# Changing a nanobody against a ferredoxin subunit

The target is the ferredoxin subunit of a non-heme iron oxygenase from Pseudomonadota.

Target sequence: MPDLTDGSWHDLAAADDVPDGDVVGRVADGTEVALYRIGDEVFATDALCTHGNANLCGGFVEPDGSIECPLHQGRFDIRSGKALCEPLEHDLRVHAVRLEGGRVLVRLHPG

Starting nanobody, numbered sequentially along its chain: QVQLVESGGGLVQAGGSLRLSCVVSGSISENTIMGWYRQAPGKQRELVAAIRYDGYTKYVDSVKGRFTISKDNAKKTVYLQMNSLKPEDTADYFCNLKHWGFVTWEVWGQGTQVTVSS

Modelled complex:
Amino acid sequence: MPDLTDGSWHDLAAADDVPDGDVVGRVADGTEVALYRIGDEVFATDALCTHGNANLCGGFVEPDGSIECPLHQGRFDIRSGKALCEPLEHDLRVHAVRLEGGRVLVRLHPG
Amino acid sequence: QVQLVESGGGLVQAGGSLRLSCVVSGSISENTIMGWYRQAPGKQRELVAAIRYDGYTKYVDSVKGRFTISKDNAKKTVYLQMNSLKPEDTADYFCNLKHWGFVTWEVWGQGTQVTVSS
């Protein structure tokens, strides 16, 4: 279990609030974070798309493990943050995730 | 402020149909997506179908061709027409509304039970 006195981990959601095949938005320490569920795994990235400032929480998780941006339907790989198609030029920042006690814990990438 | 009220669940035999309704109290704006989700006992909650404010729809593969999501903006209502129901469709069904933009938020309904008997 993470050390609960370690201020680097944020409790952002109940696991049931991140449904399989979906994306939800949360805020940790002023940073907007997108949480994704694929099967039994949860992932986290910055919520803002690197092109057009769209919020990925308005997009759709695809069966291939990508997230589609709602503005121009560009796609990112959810696990790695890698931009998968033009006009995307920059990868998403990926955050660490743990599922513990029915909660989604996130440690923000250094910034 | 915003509340969601589901209705239309019940007991139905396999092959039957049900229509779920989700009424929104409060204002619906652009940059919203409404969805139906389901959770069977001991299972994770999963997306079933979603409709975005611009009319774009998405379905999970197991319901494609059988379920239809639609909306009536004047009534502030989102529907899920469920046809050709199977026992594996048995679950609590929840309505969800998500707003995105600079501030992202969501709200859940309390759910309506659907039971499909064999």

Every structure and binding outcome described here is a computational prediction rather than a measurement.

## Y56F

The binder's Y56, in CDR2, rests against target F60. What happens when it loses its hydroxyl and becomes phenylalanine?

Predicted binding is about the same, so the starting design remains the baseline, the best design so far. F56 still meets F60, and binder R52 gains a hydrogen bond to the backbone of target G58. The hydroxyl appears dispensable.

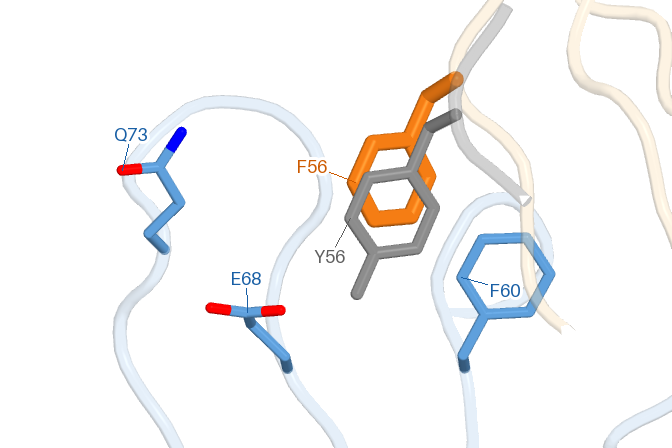
Y56F, with the old side chain in gray, the new one in orange, and target F60, E68 and Q73 in blue. These views use one predicted model apiece and draw its polar contacts as dashes; the discussion ignores those that don't recur across predictions.

## Y56R

What if the same tyrosine, lying against target F60, gives way to a flexible, positively charged arginine?

This mutant has stronger predicted binding and becomes the baseline. R56 keeps the F60 contact and forms a salt bridge with target E68. Either the new charge pair or the removal of a bulky ring could be responsible.

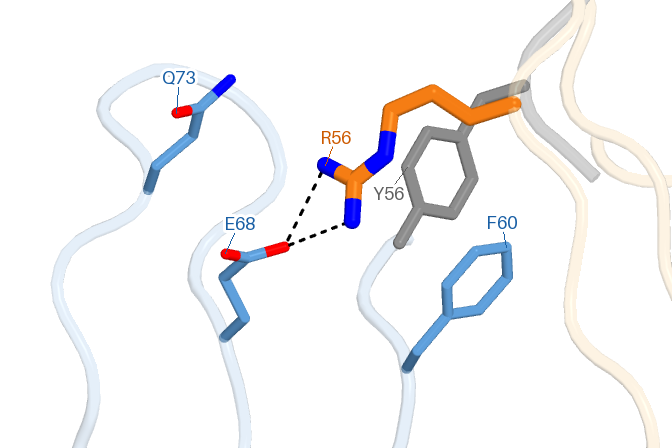
Y56R beside target F60, E68 and Q73.

## R56K

Binder R56 now touches target F60 and pairs with E68. How does lysine, the other long cation, compare?

Predicted binding hardly moves, and arginine stays. K56 makes the same contacts, which suggests that arginine's forked guanidinium tip offers nothing special here.

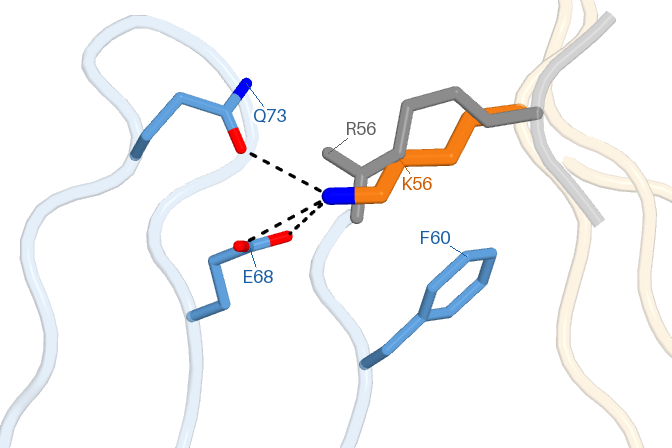
R56K beside target F60, E68 and Q73.

## T57V

The neighboring CDR2 residue, T57, only grazes target F60. Does it matter if it becomes valine, similar in shape but nonpolar?

Predicted binding is essentially unchanged, so T57 is kept. V57 is just as peripheral, which probably explains the tolerance. Binder K58 picks up a salt bridge with target E62, without evident benefit.

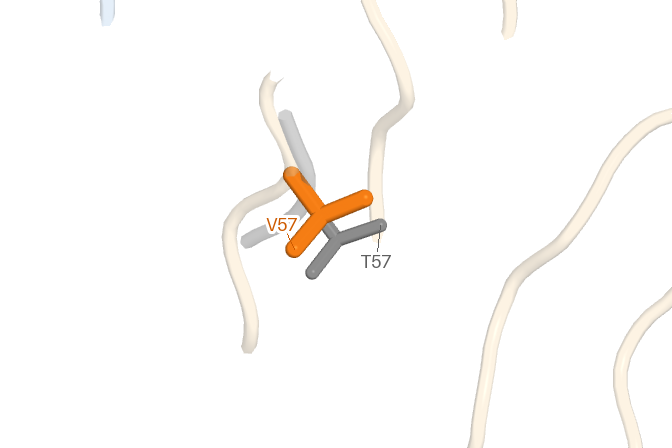
T57V, with no target residue near enough to be drawn.

## I33P + E106D

In CDR1, I33 sits against target G58 and F60, while E106 in CDR3 brushes target V24 and R26. What comes of proline at the first position and a shorter acid at the second?

Predicted binding is weaker, and neither change is kept. P33 loses F60 and scarcely reaches G58, while D106 forms a salt bridge with R26. Binder R52, Y53 and R56 gain contacts, but hydrogen bonds from binder K58 to target V61 and from binder T104 to target E32 disappear. Losing isoleucine's packing is a plausible cause, though the two changes cannot be separated.

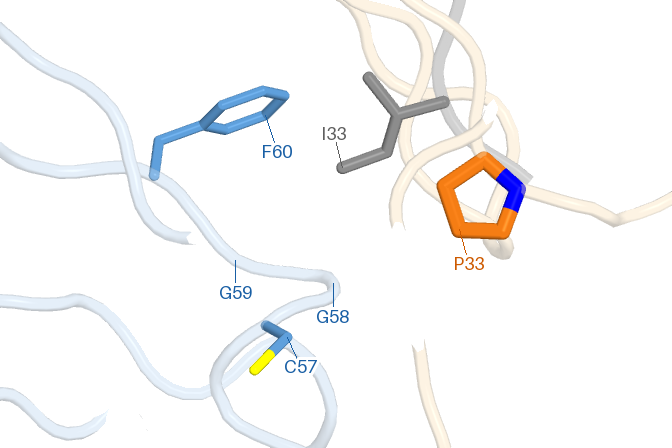
I33P beside target C57, G58, G59 and F60.

## R56L

Binder R56 offers target F60 a packing surface and target E68 a charge. How does uncharged leucine fare in its place?

The mutant is about level in predicted binding, and the baseline stands. L56 keeps the F60 contact without the E68 salt bridge, while binder K58 pairs with target E62. That pairing may compensate, or the E68 bridge may simply contribute little.

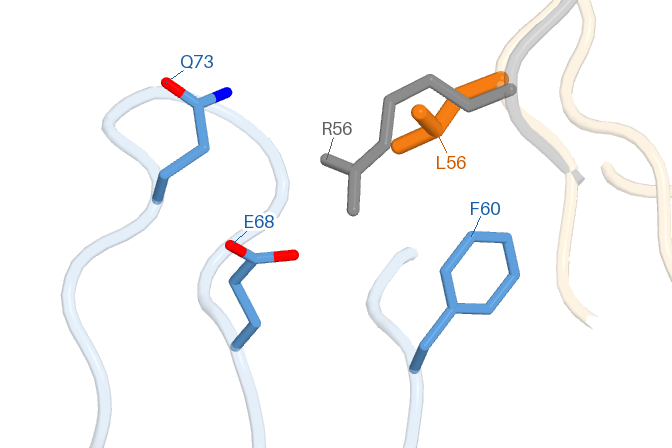
R56L beside target F60, E68 and Q73.

## K58H

K58 in CDR2 lies against target F60 and hydrogen-bonds to the backbone of target G21 and V61. What does histidine's compact ring do here?

It makes predicted binding stronger, and K58H joins Y56R in the baseline. H58 gives up the G21 bond but retains the F60 contact and the V61 bond. A rigid ring may suit the aromatic F60 better than a flexible chain does, while still presenting a hydrogen-bond donor.

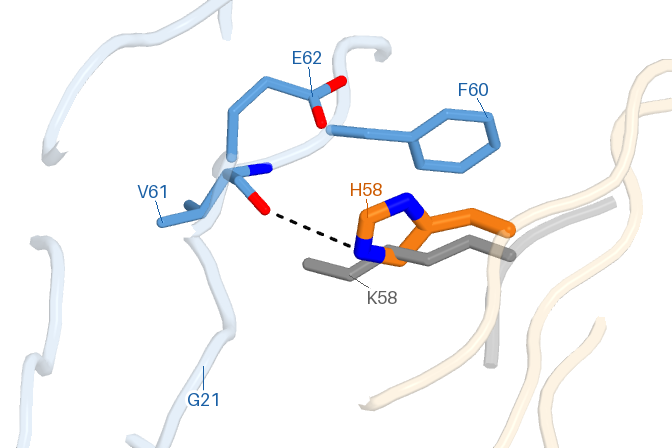
K58H beside target G21, F60, V61 and E62.

## G101R

G101 in CDR3 makes only glancing contact with target N55. What follows when it becomes a long, charged arginine?

Predicted binding is much weaker, so glycine stays. The mutant has no reliable placement on the target, leaving no contacts to interpret. The loop may need glycine's backbone freedom or lack room for a large side chain.

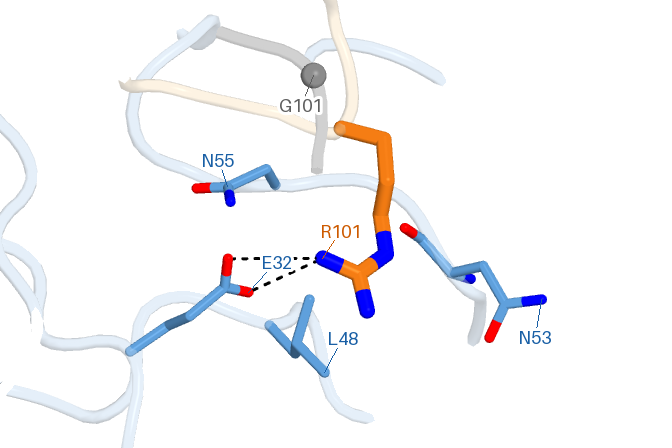
G101R with target E32, L48, N53 and N55.

## R56A

In the current baseline, binder R56 mainly contributes its salt bridge with target E68. What is the effect of trimming it to alanine?

There is little difference in predicted binding, and R56 is retained. A56 merely brushes target F60. Since both leucine and alanine match arginine, the earlier gain may owe more to removing the aromatic ring than to adding a charge.

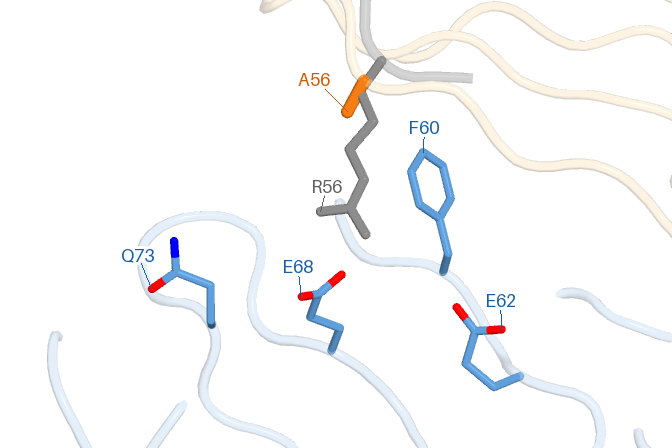
R56A beside target F60, E62, E68 and Q73.

## I33L + R56G

Binder I33 leans on target G58 and F60, and binder R56 pairs with target E68. What if they become leucine and glycine together?

The pair gives far weaker predicted binding and is dropped. The modelled complex is too uncertain to show why. Leucine's different branching might fit poorly, or glycine might loosen CDR2 in a way alanine does not.

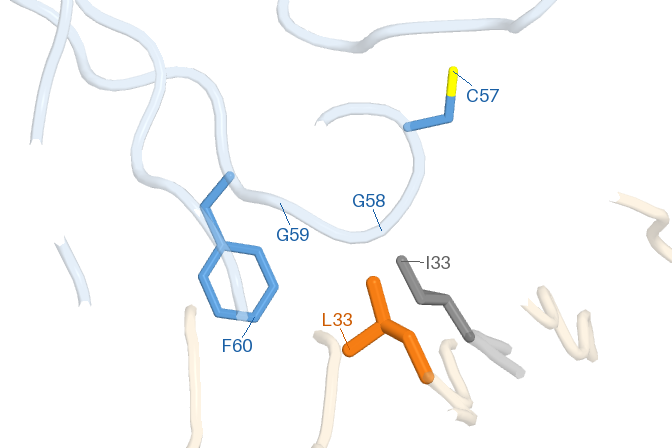
I33L with target C57, G58, G59 and F60.

## H58N

Binder H58 touches target F60 and bonds to the backbone of target V61. How does asparagine, a hydrogen-bond donor without a ring, compare?

Predicted binding becomes much weaker, and histidine remains. No dependable bound arrangement emerges. Taken with the lysine result, this suggests that the position needs enough surface to cover F60 as well as a donor.

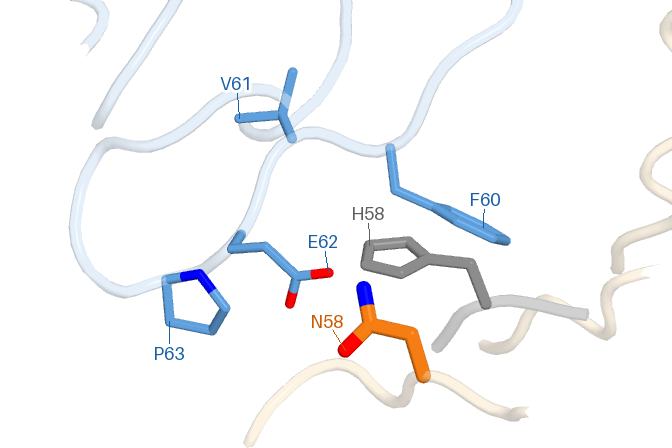
H58N with target F60, V61, E62 and P63.

## A50I

A50 in CDR2 lightly touches target F60. What happens with isoleucine, a larger hydrophobic side chain?

The result is far weaker predicted binding, so alanine is kept. The binder cannot be placed with confidence. One possibility is that the added bulk takes up space F60 needs.

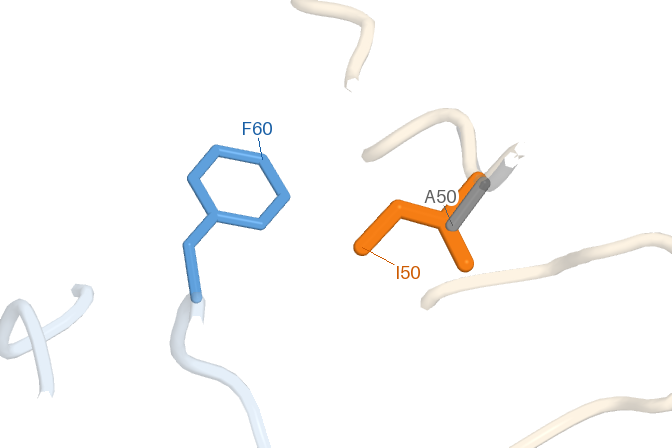
A50I with target F60.

## A50R + F102Y

Binder A50 skims target F60, and F102 in CDR3 skims target E32. How does a mutant with arginine and tyrosine at these positions fare?

Its predicted binding is much weaker, and the baseline holds. R50 forms a salt bridge with target D22 and bonds to the backbone of target C57 and G59, while Y102 stays marginal. Binder K98 loses its bond to the backbone of target V23.

Arginine may crowd the site and disturb K98, which also uses D22. That would fit the A50I result, although F102Y could share the blame. New contacts do not guarantee a better design.

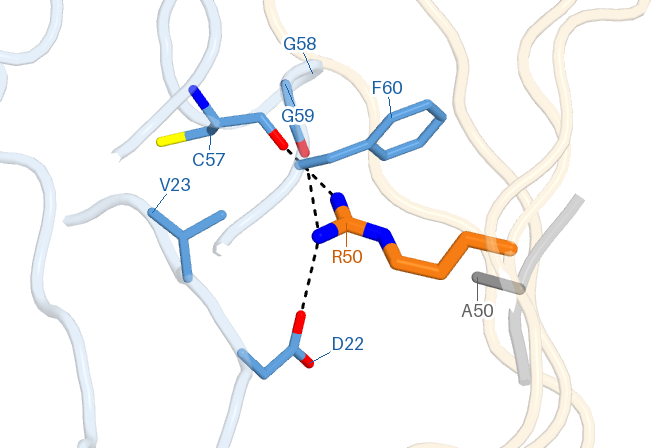
A50R beside target D22, V23 and C57 through F60.

## F102L

Binder F102 has only that faint contact with target E32. Does exchanging its ring for leucine make a difference?

Predicted binding stays about where it is, and F102 carries on. L102 touches E32 just as lightly, so the ring seems to matter little in this baseline.

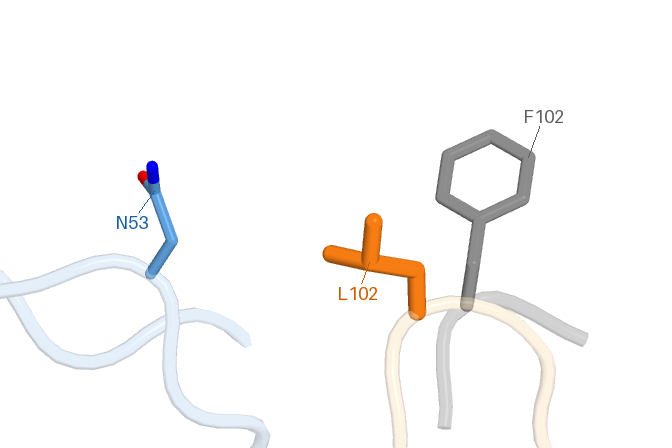
F102L near target N53.

## R52I

R52 in CDR2 lies against target F60 and P70. What does a shorter, purely hydrophobic isoleucine do between these nonpolar partners?

It leaves predicted binding far weaker, and R52 stays. With no trustworthy model of the complex, the cause is uncertain. Isoleucine branches close to the backbone and may lack the reach to span both partners.

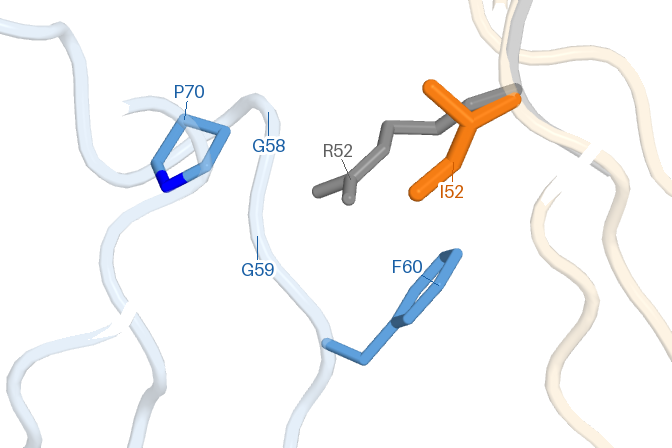
R52I laid onto the earlier design's pose, with target G58, G59, F60 and P70.

## E106R

E106 in CDR3 pairs with target R26 in the starting design but has no lasting target contact in the current baseline. What happens when arginine reverses its charge?

Predicted binding is much stronger, and E106R enters the baseline. R106 forms a salt bridge with target D22. In the binder's framework, Q44 also settles against target D20, and W108 against target P19. The acidic stretch containing D20 and D22 probably suits a long cation better than another acid, despite the nearby R26.

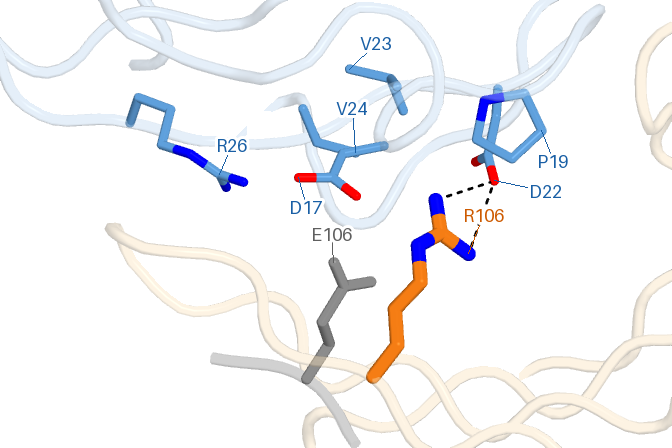
E106R beside target D17, P19, D22, V23, V24 and R26.

## W100F + V103A

In CDR3, W100 rests on target C57 and G58, while V103 has no consistent partner. What comes of shrinking them to phenylalanine and alanine?

Together they give stronger predicted binding, and both are kept. F100 contacts target N55 as well as C57 and G58. The backbone of A103 hydrogen-bonds to target E32, and binder F102 now meets target V27. Smaller side chains may let the loop sit closer, but neither change can be credited alone.

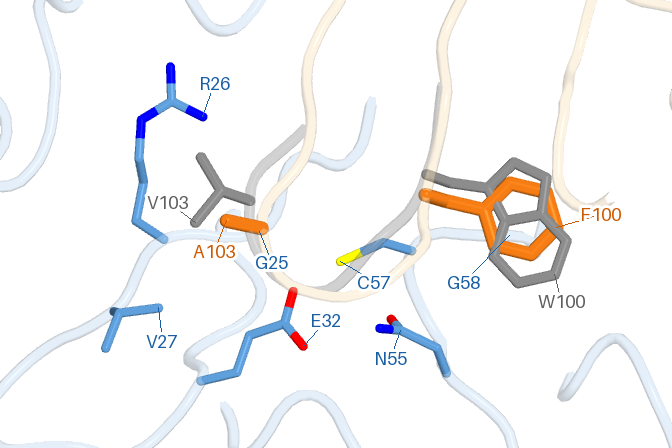
W100F + V103A with target G25, R26, V27, E32, N55, C57 and G58.

## Y56R + K58H + W100F + V103A + E106R

The last mutant, carrying these changes, is the best design overall. Its predicted binding is much stronger than the starting nanobody's, and its interface is modelled with confidence.

Final sequence: QVQLVESGGGLVQAGGSLRLSCVVSGSISENTIMGWYRQAPGKQRELVAAIRYDGRTHYVDSVKGRFTISKDNAKKTVYLQMNSLKPEDTADYFCNLKHFGFATWRVWGQGTQVTVSS

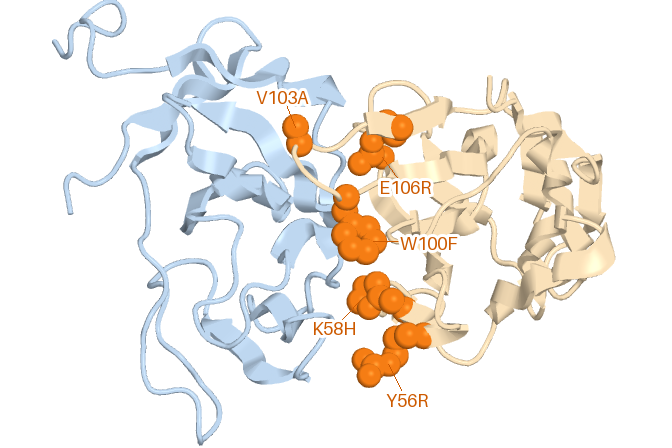
The final complex, with the target in pale blue, the binder in pale orange and side chains that differ from the start as orange spheres.

## What this target wants from a binder

The predictions favor a close fit around target F60, built from binder I33, a small A50, a long R52 and H58, whose ring combines packing with a hydrogen bond to the target's backbone. Binder position 56 is more forgiving: arginine, lysine, leucine and alanine perform alike, while tyrosine and phenylalanine appear less suitable.

Near target D22, they favor positive charge, supplied by binder K98 and R106. The framework supports this patch, with Y37, Q44, R45, L47 and W108 meeting the target stretch from P19 to D22. In CDR3, the preferred combination is F100 with A103, retaining glycine at 101.

The predictions argue against bulk at binder position 50, isoleucine at 52, asparagine at 58, arginine at 101 and an acid at 106. Replacing I33 also looks risky, although that evidence comes only from paired changes.